# Side-chain changes in a minibinder against a DUF2116 Zn-ribbon protein

The target was a bacterial DUF2116 family Zn-ribbon domain-containing protein.

Target sequence: MKQHKKCVYCDEKLVGRSDKKFCDAQCKSAYQYQQTKLQPQRFYTKVDNQLKLNRKILKEYNRGGKVTVREALLVDKGFDPNFFTHYWKNQKGEVYLFVYEFGFLKIKERNNEKYVLVLWQEYMSK

Starting binder sequence: MEGLSDEELVQKAARLYMRLLRMVLEDASREEFMRVFNEWMEAMRELRRRGLAEYGITINENGIIFPYFEVKLPDGPAYPRFFLYVFYRYLN

A model of the two together, with the target as the first chain:
């Protein structure tokens, strides 16, 4: 049974060795250049999606005040604290990470991992 | 910008950044976004001229570049750090 291989870049039928991936050096170079440009775009899309998911989750639990929520509840919904837009350090030295207007700080209470949720306030830029 | 105290300028930069974030969420037009972004950049350039901010790049293990502005307060570590990757769709 014949299996037709195709160029990874231009999708044209390949002729020759079974390990051939590109028509020629020009297709290989064009593919490598394209991948360099596409990898940042794919990553930024993943970051944007996770940031929006994080925001949705924090918005659900933050009812306009200072709220404490168990970590497991947020993580179970897909929250990832490694994705944030900016941060603010209060006078006690605690660093609140922010996903858009919603902030969070990890704390530990009686062996439970929790997040203190806050909303961005104008005084936080002081 | 030159008439603002250091604190007032940091506050302005933070307010403009928050406005930019809201514009991303609301799918603002590129023209409107760029007007606010340019004002924010002007504020950040002035903070940098004062020695209160710096532009930085973090590169992950895959070679992807994460540009940011960081405000450098006199008494400690950088605060705040404003990442630019959230603005990707407007700036590429």
């Amino acid at each position: 049974m014949k299996q037709h291989k195709k160029c990874v870049y231009c999708d044209e039928k390949l002729v020759g060795r079974s390990d051939k991936k590109f028509c020629d050096a020009q297709c290989k170079s064009a593919y490598q250049y394209q991948q360099t440009k596409l990898q940042p775009q794919r990553f930024y899309t993943k970051v944007d999606n996770q940031l929006k998911l994080n925001r949705k989750i924090l918005k659900e639990y933050n009812r306009g005040g200072k709220v404490t929520v168990r970590e497991a509840l947020l993580v179970d919904k897909g929250f990832d604290p490694n994705f944030f837009t900016h941060y603010w350090k209060n006078q006690k030295g605690e660093v609140y990470l922010f996903v858009y207007e919603f902030g969070f700080l990890k704390i530990k209470e009686r062996n439970n991992e929790k997040y203190v949720l806050v909303l961005w306030q104008e005084y936080m830029s002081k | 910008m030159e008439g603002l105290s250091d604190e007032e300028l940091v506050q302005k930069a933070a307010r403009l950044y928050m406005r930019l974030l809201r514009m991303v969420l609301e799918d603002a037009s590129r023209e409107e976004f760029m007007r606010v972004f340019n004002e924010w950049m002007e504020a950040m350039r002035e903070l940098r001229r004062r020695g209160l901010a710096e532009y930085g790049i973090t590169i992950n293990e895959n070679g992807i570049i994460f540009p940011y502005f960081e405000v450098k307060l006199p008494d400690g570590p950088a605060y705040p750090r404003f990442f630019l990757y959230v603005f990707y769709r407007y700036l590429n």

All structures and effects on binding described here were predicted by computation rather than measured.

1. Carrying Y17Q/Y85H, the binder was predicted to bind more weakly than its parent, the starting design. Binder Y17, in helix 1, had hydrogen-bonded to the backbone of target T85 and rested against target H86. Binder Y85, in a loop, had packed against target Y44 and V47 and hydrogen-bonded to the backbone of target F84. The candidate could not be placed reliably on the target. Both replacements may have been too short to preserve those contacts.

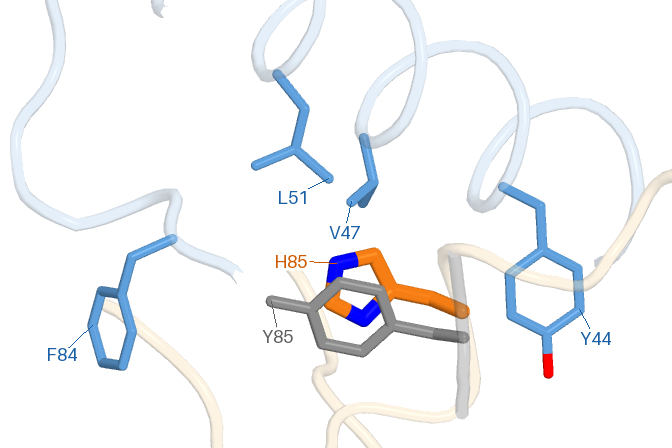
Y85H near target Y44, V47, L51 and F84, with the old side chain gray, the new one orange and target residues blue. These views use one predicted model apiece and draw its polar contacts as dashes; the text follows the consensus of the predictions, so the two can differ.

2. As a variant of the parent, F83P/Y85F was a weaker binder in the prediction. No trustworthy bound arrangement emerged. Binder F83, in strand 3, had only grazed target F84 and T85, but proline lacks a backbone NH and can disrupt a strand. Phenylalanine at binder position 85 lacked the hydroxyl for bonding to the backbone of target F84. Either mutation could have been responsible.

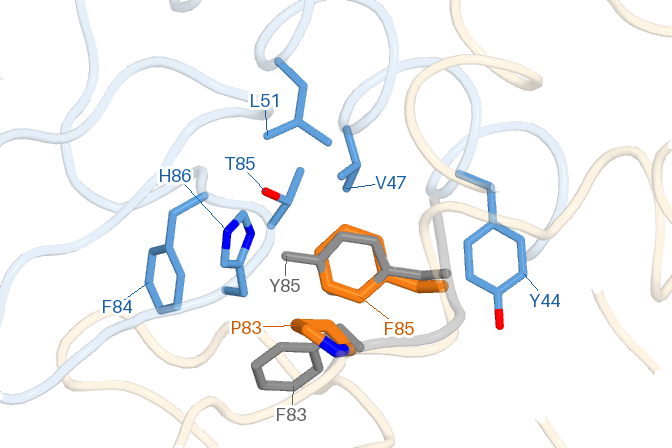
F83P and Y85F with target Y44, V47, F84 and T85.

3. Predicted binding after Y88M was on par with that of the parent, which was kept. Binder loop residue Y88 had lain against target Q41 and Y44, and methionine retained only the latter contact. Binder I65 and Y85 also lost their contacts with target Y44. An aromatic ring therefore seemed dispensable here.

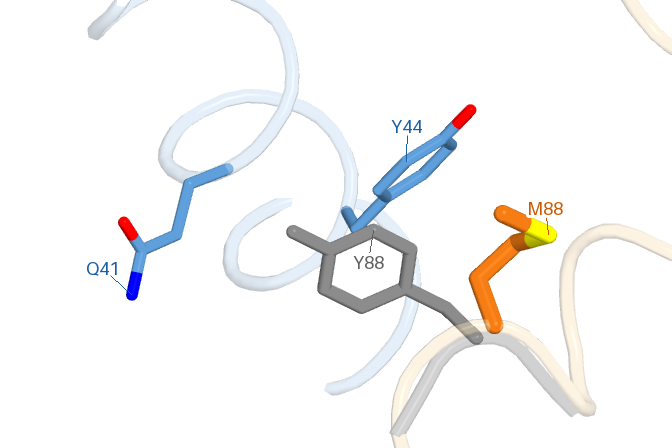
Y88M beside target Q41 and Y44.

4. The Y17H/L21M candidate was expected to bind more loosely than the parent. Both mutations lay in helix 1, where binder Y17 had engaged target T85 and H86, and binder L21 had packed against target T85 and Y100. The new complex was too uncertain to interpret. Histidine cannot reach as far as tyrosine, a plausible cause, although the more flexible methionine may have contributed.

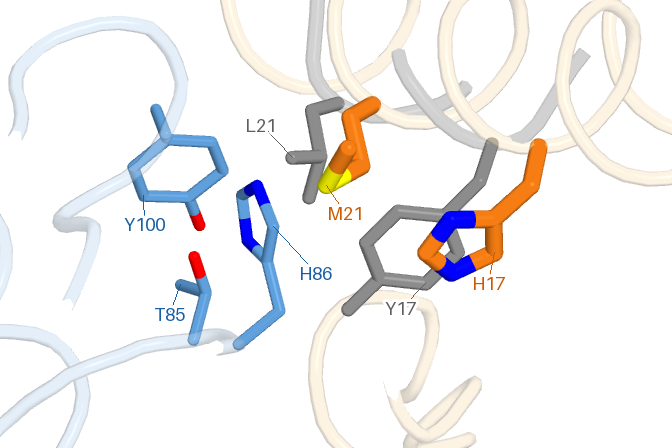
Y17H and L21M with target T85, H86 and Y100.

5. I64L/F66M greatly strengthened predicted binding, and this candidate became the parent. Both original strand 2 residues had leaned on target F43. Now binder L64 reached target F43 and V47, while binder M66 met target F84. In strand 3, binder R81 and F83 formed backbone-to-backbone hydrogen bonds with target Y87 and T85, respectively. Binder Q11 and A14 lost their packing on target S125, and binder I65 its bond to target Y44. A better hydrophobic fit may have let the binder and target strands pair, though neither mutation could be credited alone.

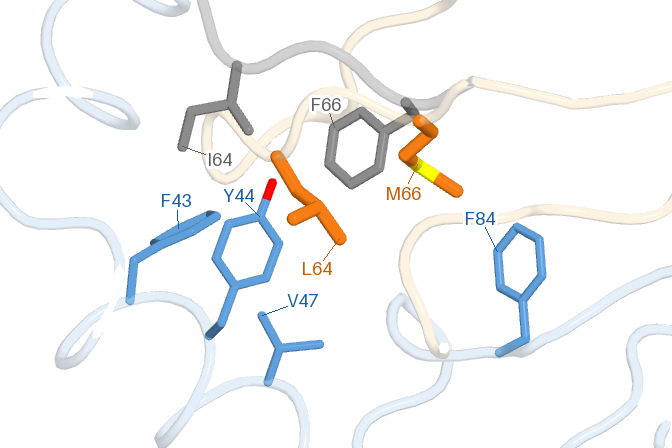
I64L and F66M with target F43, V47 and F84, the old binder laid onto the new pose.

6. L25S/M66I brought a large loss in computed affinity. Binder L25, in helix 1, had packed against target R55 and Y100, and binder M66 against target F84. The candidate had no dependable pose. Small, polar serine would cover little of the surface that leucine had buried, and branched isoleucine might not match methionine's reach.

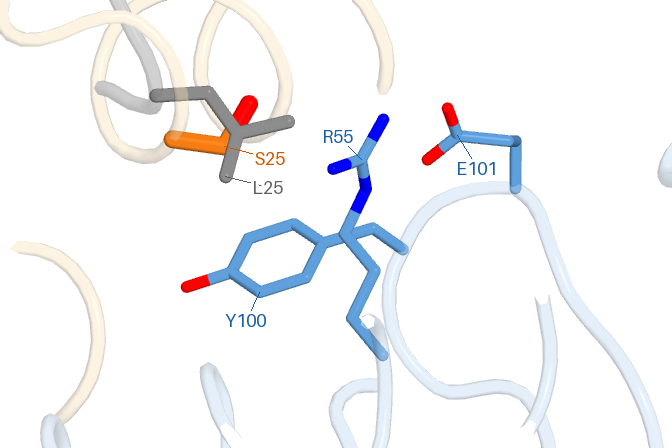
L25S near target R55, Y100 and E101.

7. With L64A/E70R in strand 2, the binder was predicted to be weaker than the parent. Binder A64 still touched target F43 but no longer V47, and binder M66 came away from target F84, although binder A14 regained target S125. Binder E70 had barely reached target Y87, and arginine found no lasting partner. Reduced hydrophobic packing was thus the likelier explanation.

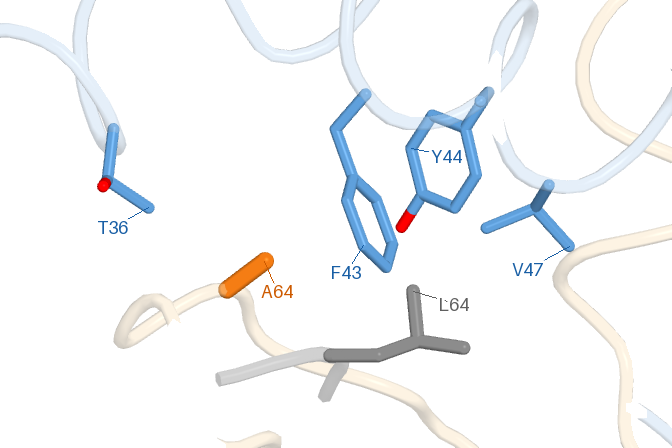
L64A with target F43, Y44 and V47.

8. As a variant of the parent, A14H/L64V was modelled as a far weaker binder. In helix 1, histidine packed against target S125, which alanine had only brushed, while binder V64 kept target F43 but lost V47. The salt bridge from binder R15 to target E122 disappeared, as did binder M18's packing on target E101 and binder R81's backbone pairing with target Y87. Added bulk at one site and a shorter side chain at the other may have unsettled the fit.

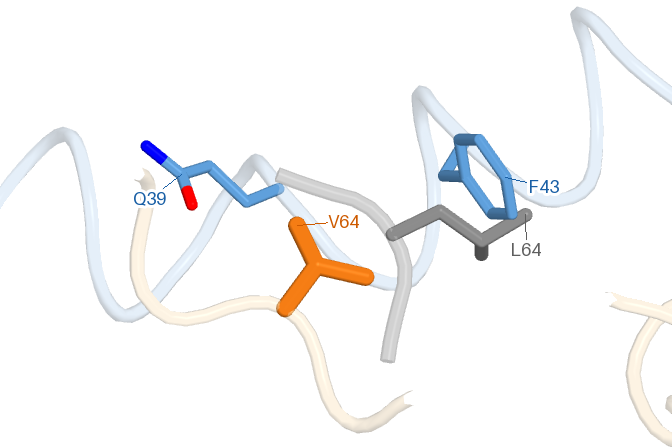
L64V near target Q39 and F43, the old binder laid onto the new pose.

9. Predicted binding after Y17T/R81T was far worse than the parent's. Binder R81 had held target Y87 through backbone pairing, further hydrogen bonding and packing, while binder Y17 had engaged target T85 and H86. No reliable complex was obtained. Threonine suits a strand, but it was probably too short to replace either side chain.

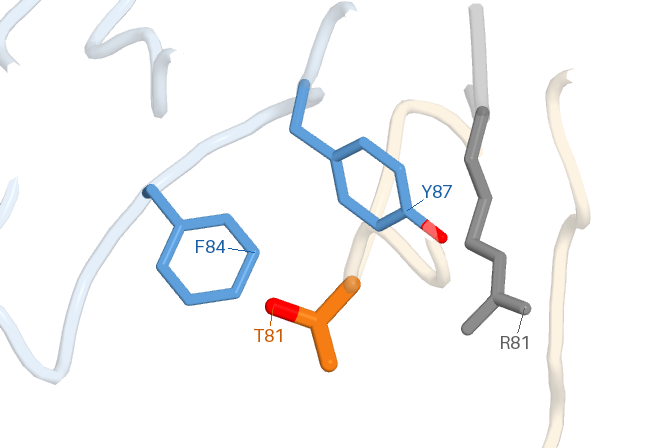
R81T with target F84 and Y87, the variant laid onto the parent's pose.

10. The E61P/N62R candidate was expected to bind much more tightly and became the parent. Both original loop residues had scarcely touched the target. Binder P61 now packed against target N82, while binder R62 formed a salt bridge with target D80 and lay along target N82 and F83. Arginine offers both a complementary charge and a long packing surface, and proline may have steadied the loop, but their contributions were not separated.

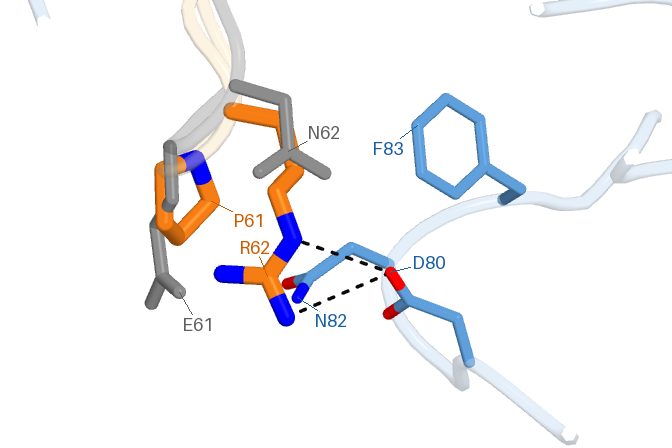
E61P and N62R with target D80, N82 and F83.

11. F83W sharply weakened predicted binding. Binder F83 had packed across target F84, T85, H86 and Y87 while pairing with the backbone of target T85. Tryptophan made no stable contact, and the binder shifted. Binder N60 and P61 left target N82 and binder L64 left target V47, although binder Y85 picked up target F43. This single mutation suggested that the larger ring did not fit against the target strand.

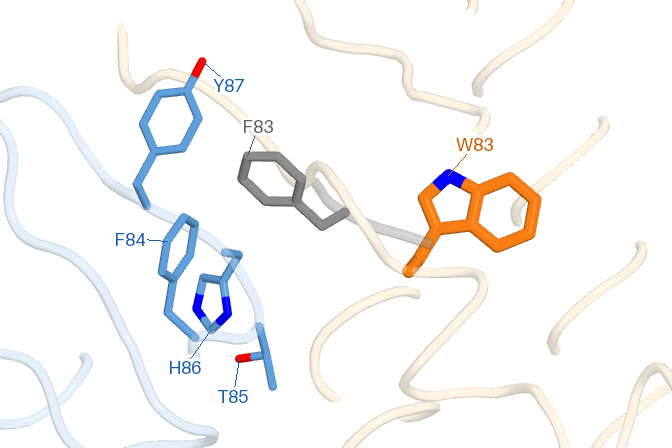
F83W with target F84, T85, H86 and Y87.

12. L21T/Y88T gave a large drop in computed affinity. Binder T21 kept target Y100 but lost T85, and binder T88 kept target Y44 but lost P40, which tyrosine had touched in this parent. Binder F83 also stopped packing on target Y87. Since Y88M had been tolerated, the loss of leucine's hydrophobic bulk was the more likely cause, though this remained unproven.

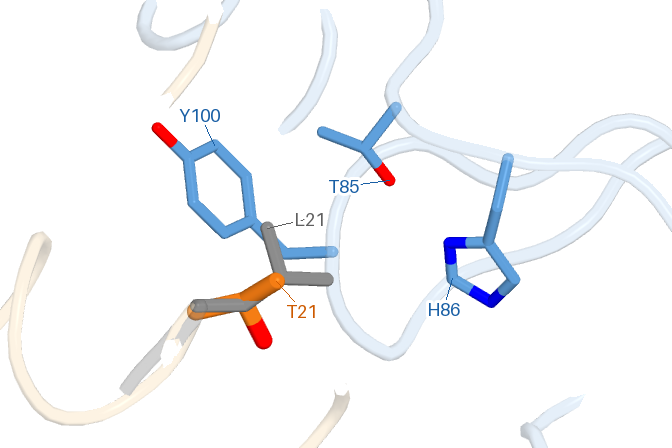
L21T near target T85, H86 and Y100.

13. Carrying Y17L, the binder was predicted to be far weaker than the parent. Leucine kept neither the hydrogen bond to the backbone of target T85 nor the packing on target H86. Binder M18 and R62 also lost their packing on target E101 and F83, respectively, and binder R81 lost a hydrogen bond to target Y87. Changed alone, this position appeared to need more than hydrophobicity, probably tyrosine's hydroxyl at the end of a rigid ring.

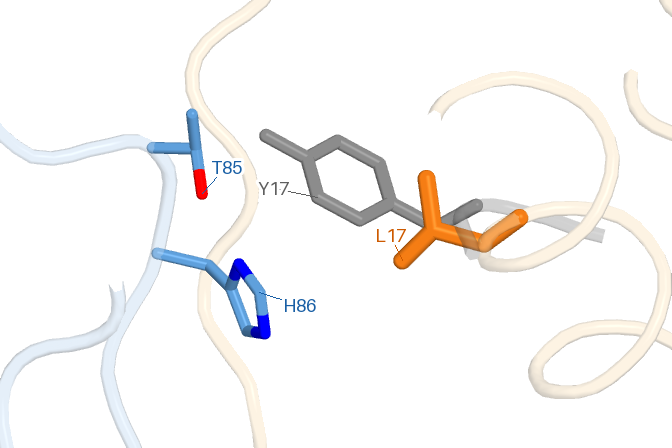
Y17L beside target T85 and H86.

14. P61A/Y88F was modelled as about equal to the parent in binding and was not carried forward. Binder A61 only skimmed target N82, where proline had packed, and binder F88 retained target Y44 without P40. Neither the proline nor this tyrosine's hydroxyl seemed essential, which pointed indirectly to arginine as the larger contributor in candidate 10.

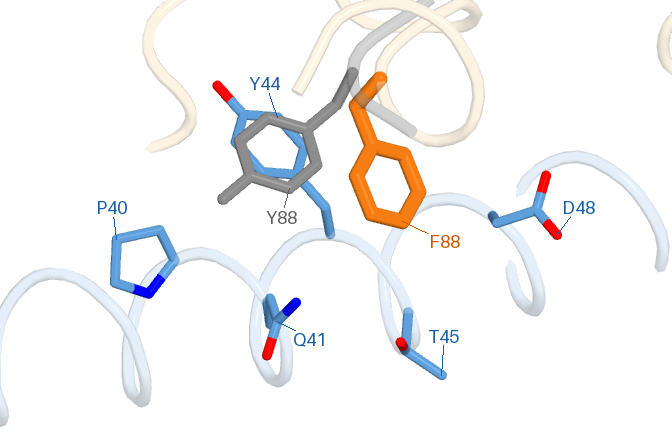
Y88F with target P40, Q41 and Y44.

15. Computed binding after A14M/Y85W was worse than the parent's. Binder M14 added target W120 to the existing contact with target S125. Binder W85 kept target V47 and the bond to the backbone of target F84, and added target F83. However, binder M18, L64 and F83 lost their packing on target E101, V47 and H86, respectively. The larger side chains may have gained their contacts at the expense of the surrounding fit.

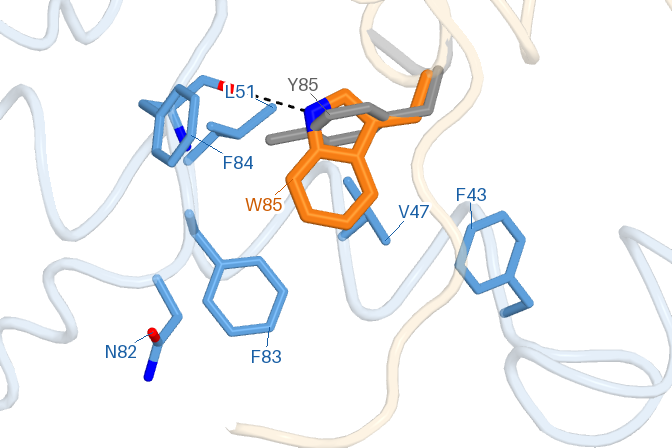
Y85W with target V47, F83 and F84, the old binder laid onto the new pose.

16. The R62G/F82V candidate was expected to bind much more loosely than the parent. Glycine gave up the salt bridge to target D80 and the packing on target N82 and F83. Binder M18, P61 and L64 also lost contacts, while binder Y85 gained target Y44. Binder position 82, in strand 3, stayed marginal to target T85 and H86. Removing arginine was the clearer explanation, although valine could have affected the binder's own fold.

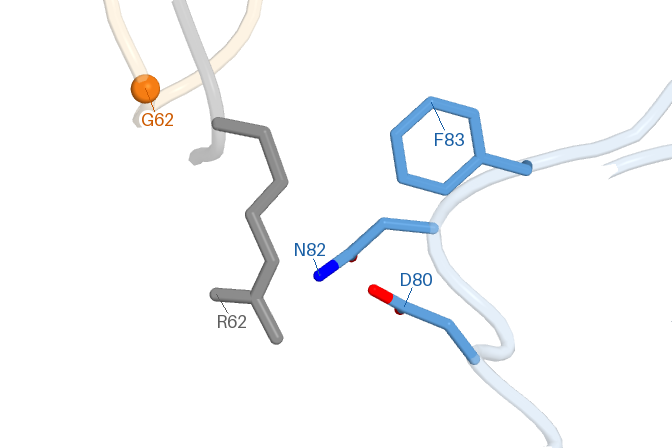
R62G near target D80, N82 and F83.

17. A78M left predicted binding about as it was, and the parent was retained. Binder loop residue A78 had hardly touched target K89, whereas methionine spread over target W88, M124, S125 and K126. The contacts did not explain why this broader packing brought no benefit.

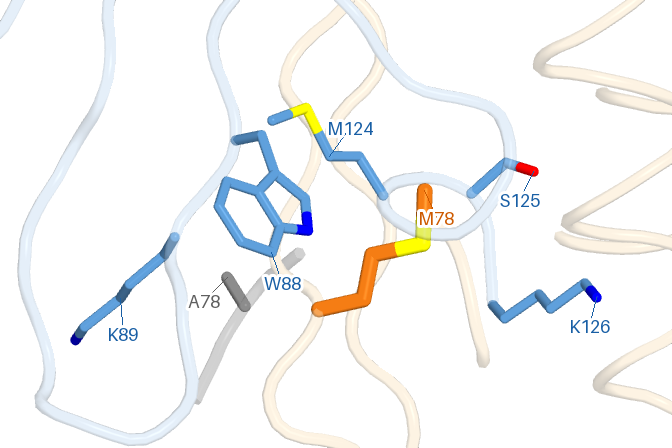
A78M with target W88, K89, M124, S125 and K126, the old binder laid onto the new pose.

18. R62E/Y79F produced a loss in computed affinity. Binder E62 still packed against target N82 and F83, but put a negative charge beside target D80. In strand 3, binder Y79 had lightly touched target Y87, W88 and K89, and phenylalanine settled against target H86. Exchanging a salt bridge for repulsion was the likely cause, though it was not tested alone.

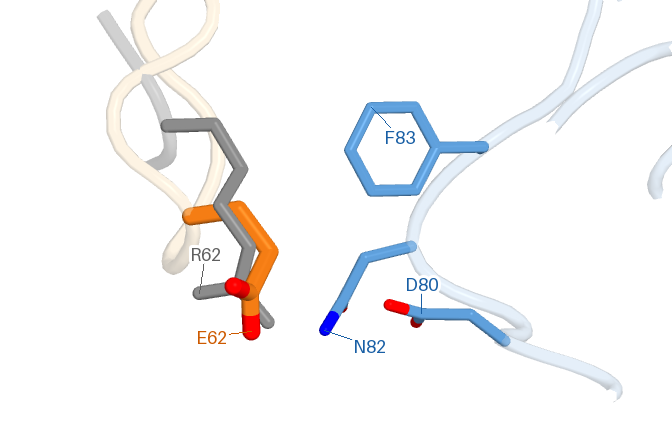
R62E with target D80, N82 and F83.

19. Carrying P80I, the binder was predicted to be stronger than the parent, and the mutation was kept. Binder P80, in strand 3, had only grazed target Y87, whereas isoleucine packed against target W120 and S125. Nearby, binder L73 met target S125, binder A78 met target N90, and binder D75 gained a backbone hydrogen bond to target Q91. Isoleucine may have supplied both hydrophobic surface and a more regular strand.

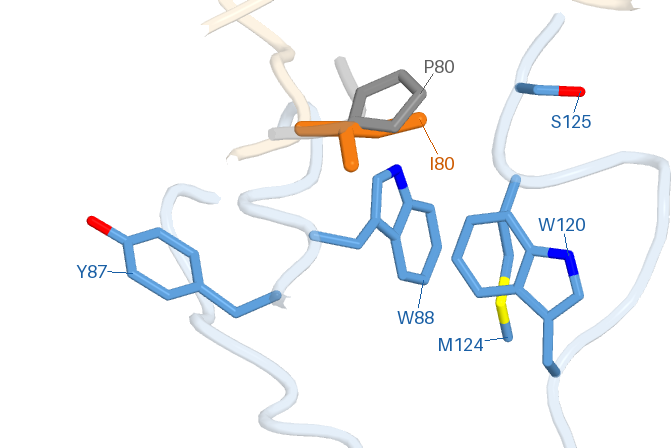
P80I with target Y87, W120 and S125.

The best design overall was candidate 19, which carried E61P/N62R/I64L/F66M/P80I. It had a confidently modelled interface and was predicted to bind far better than the starting design.

Final binder sequence: MEGLSDEELVQKAARLYMRLLRMVLEDASREEFMRVFNEWMEAMRELRRRGLAEYGITINPRGLIMPYFEVKLPDGPAYIRFFLYVFYRYLN

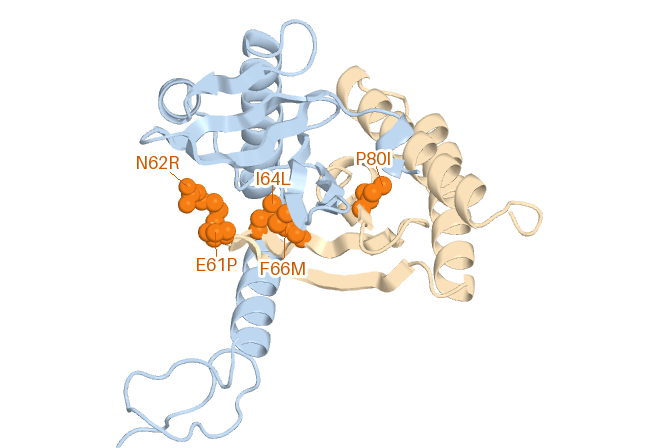
The whole final complex, with the target pale blue, the binder pale orange and side chains that differ from the start as orange spheres.

Against this target, the predictions favored a binder strand paired with the backbone of target T85, Y87 and K89, through binder F83, R81 and Y79. Within that strand, they preferred phenylalanine to tryptophan at position 83, and isoleucine to proline at position 80, facing target W120. In binder helix 1, the clearest preference was for tyrosine at position 17, bonded to the backbone of target T85. Paired mutations also supported leucines at binder positions 21 and 25 against target Y100, leucine at 64 against target F43 and V47, methionine at 66 against target F84, tyrosine at 85 by the backbone of target F84, and arginine at 62 opposite target D80.

The predictions disfavored candidates that shortened these side chains, placed a negative charge near target D80, or added bulk at binder positions 14, 83 or 85, although among those bulky changes only F83W was tested alone. Binder positions 61, 78 and 88 tolerated some variation. Extra contacts alone did not ensure better predicted binding, which improved when new packing came with backbone hydrogen bonds or a complementary charge.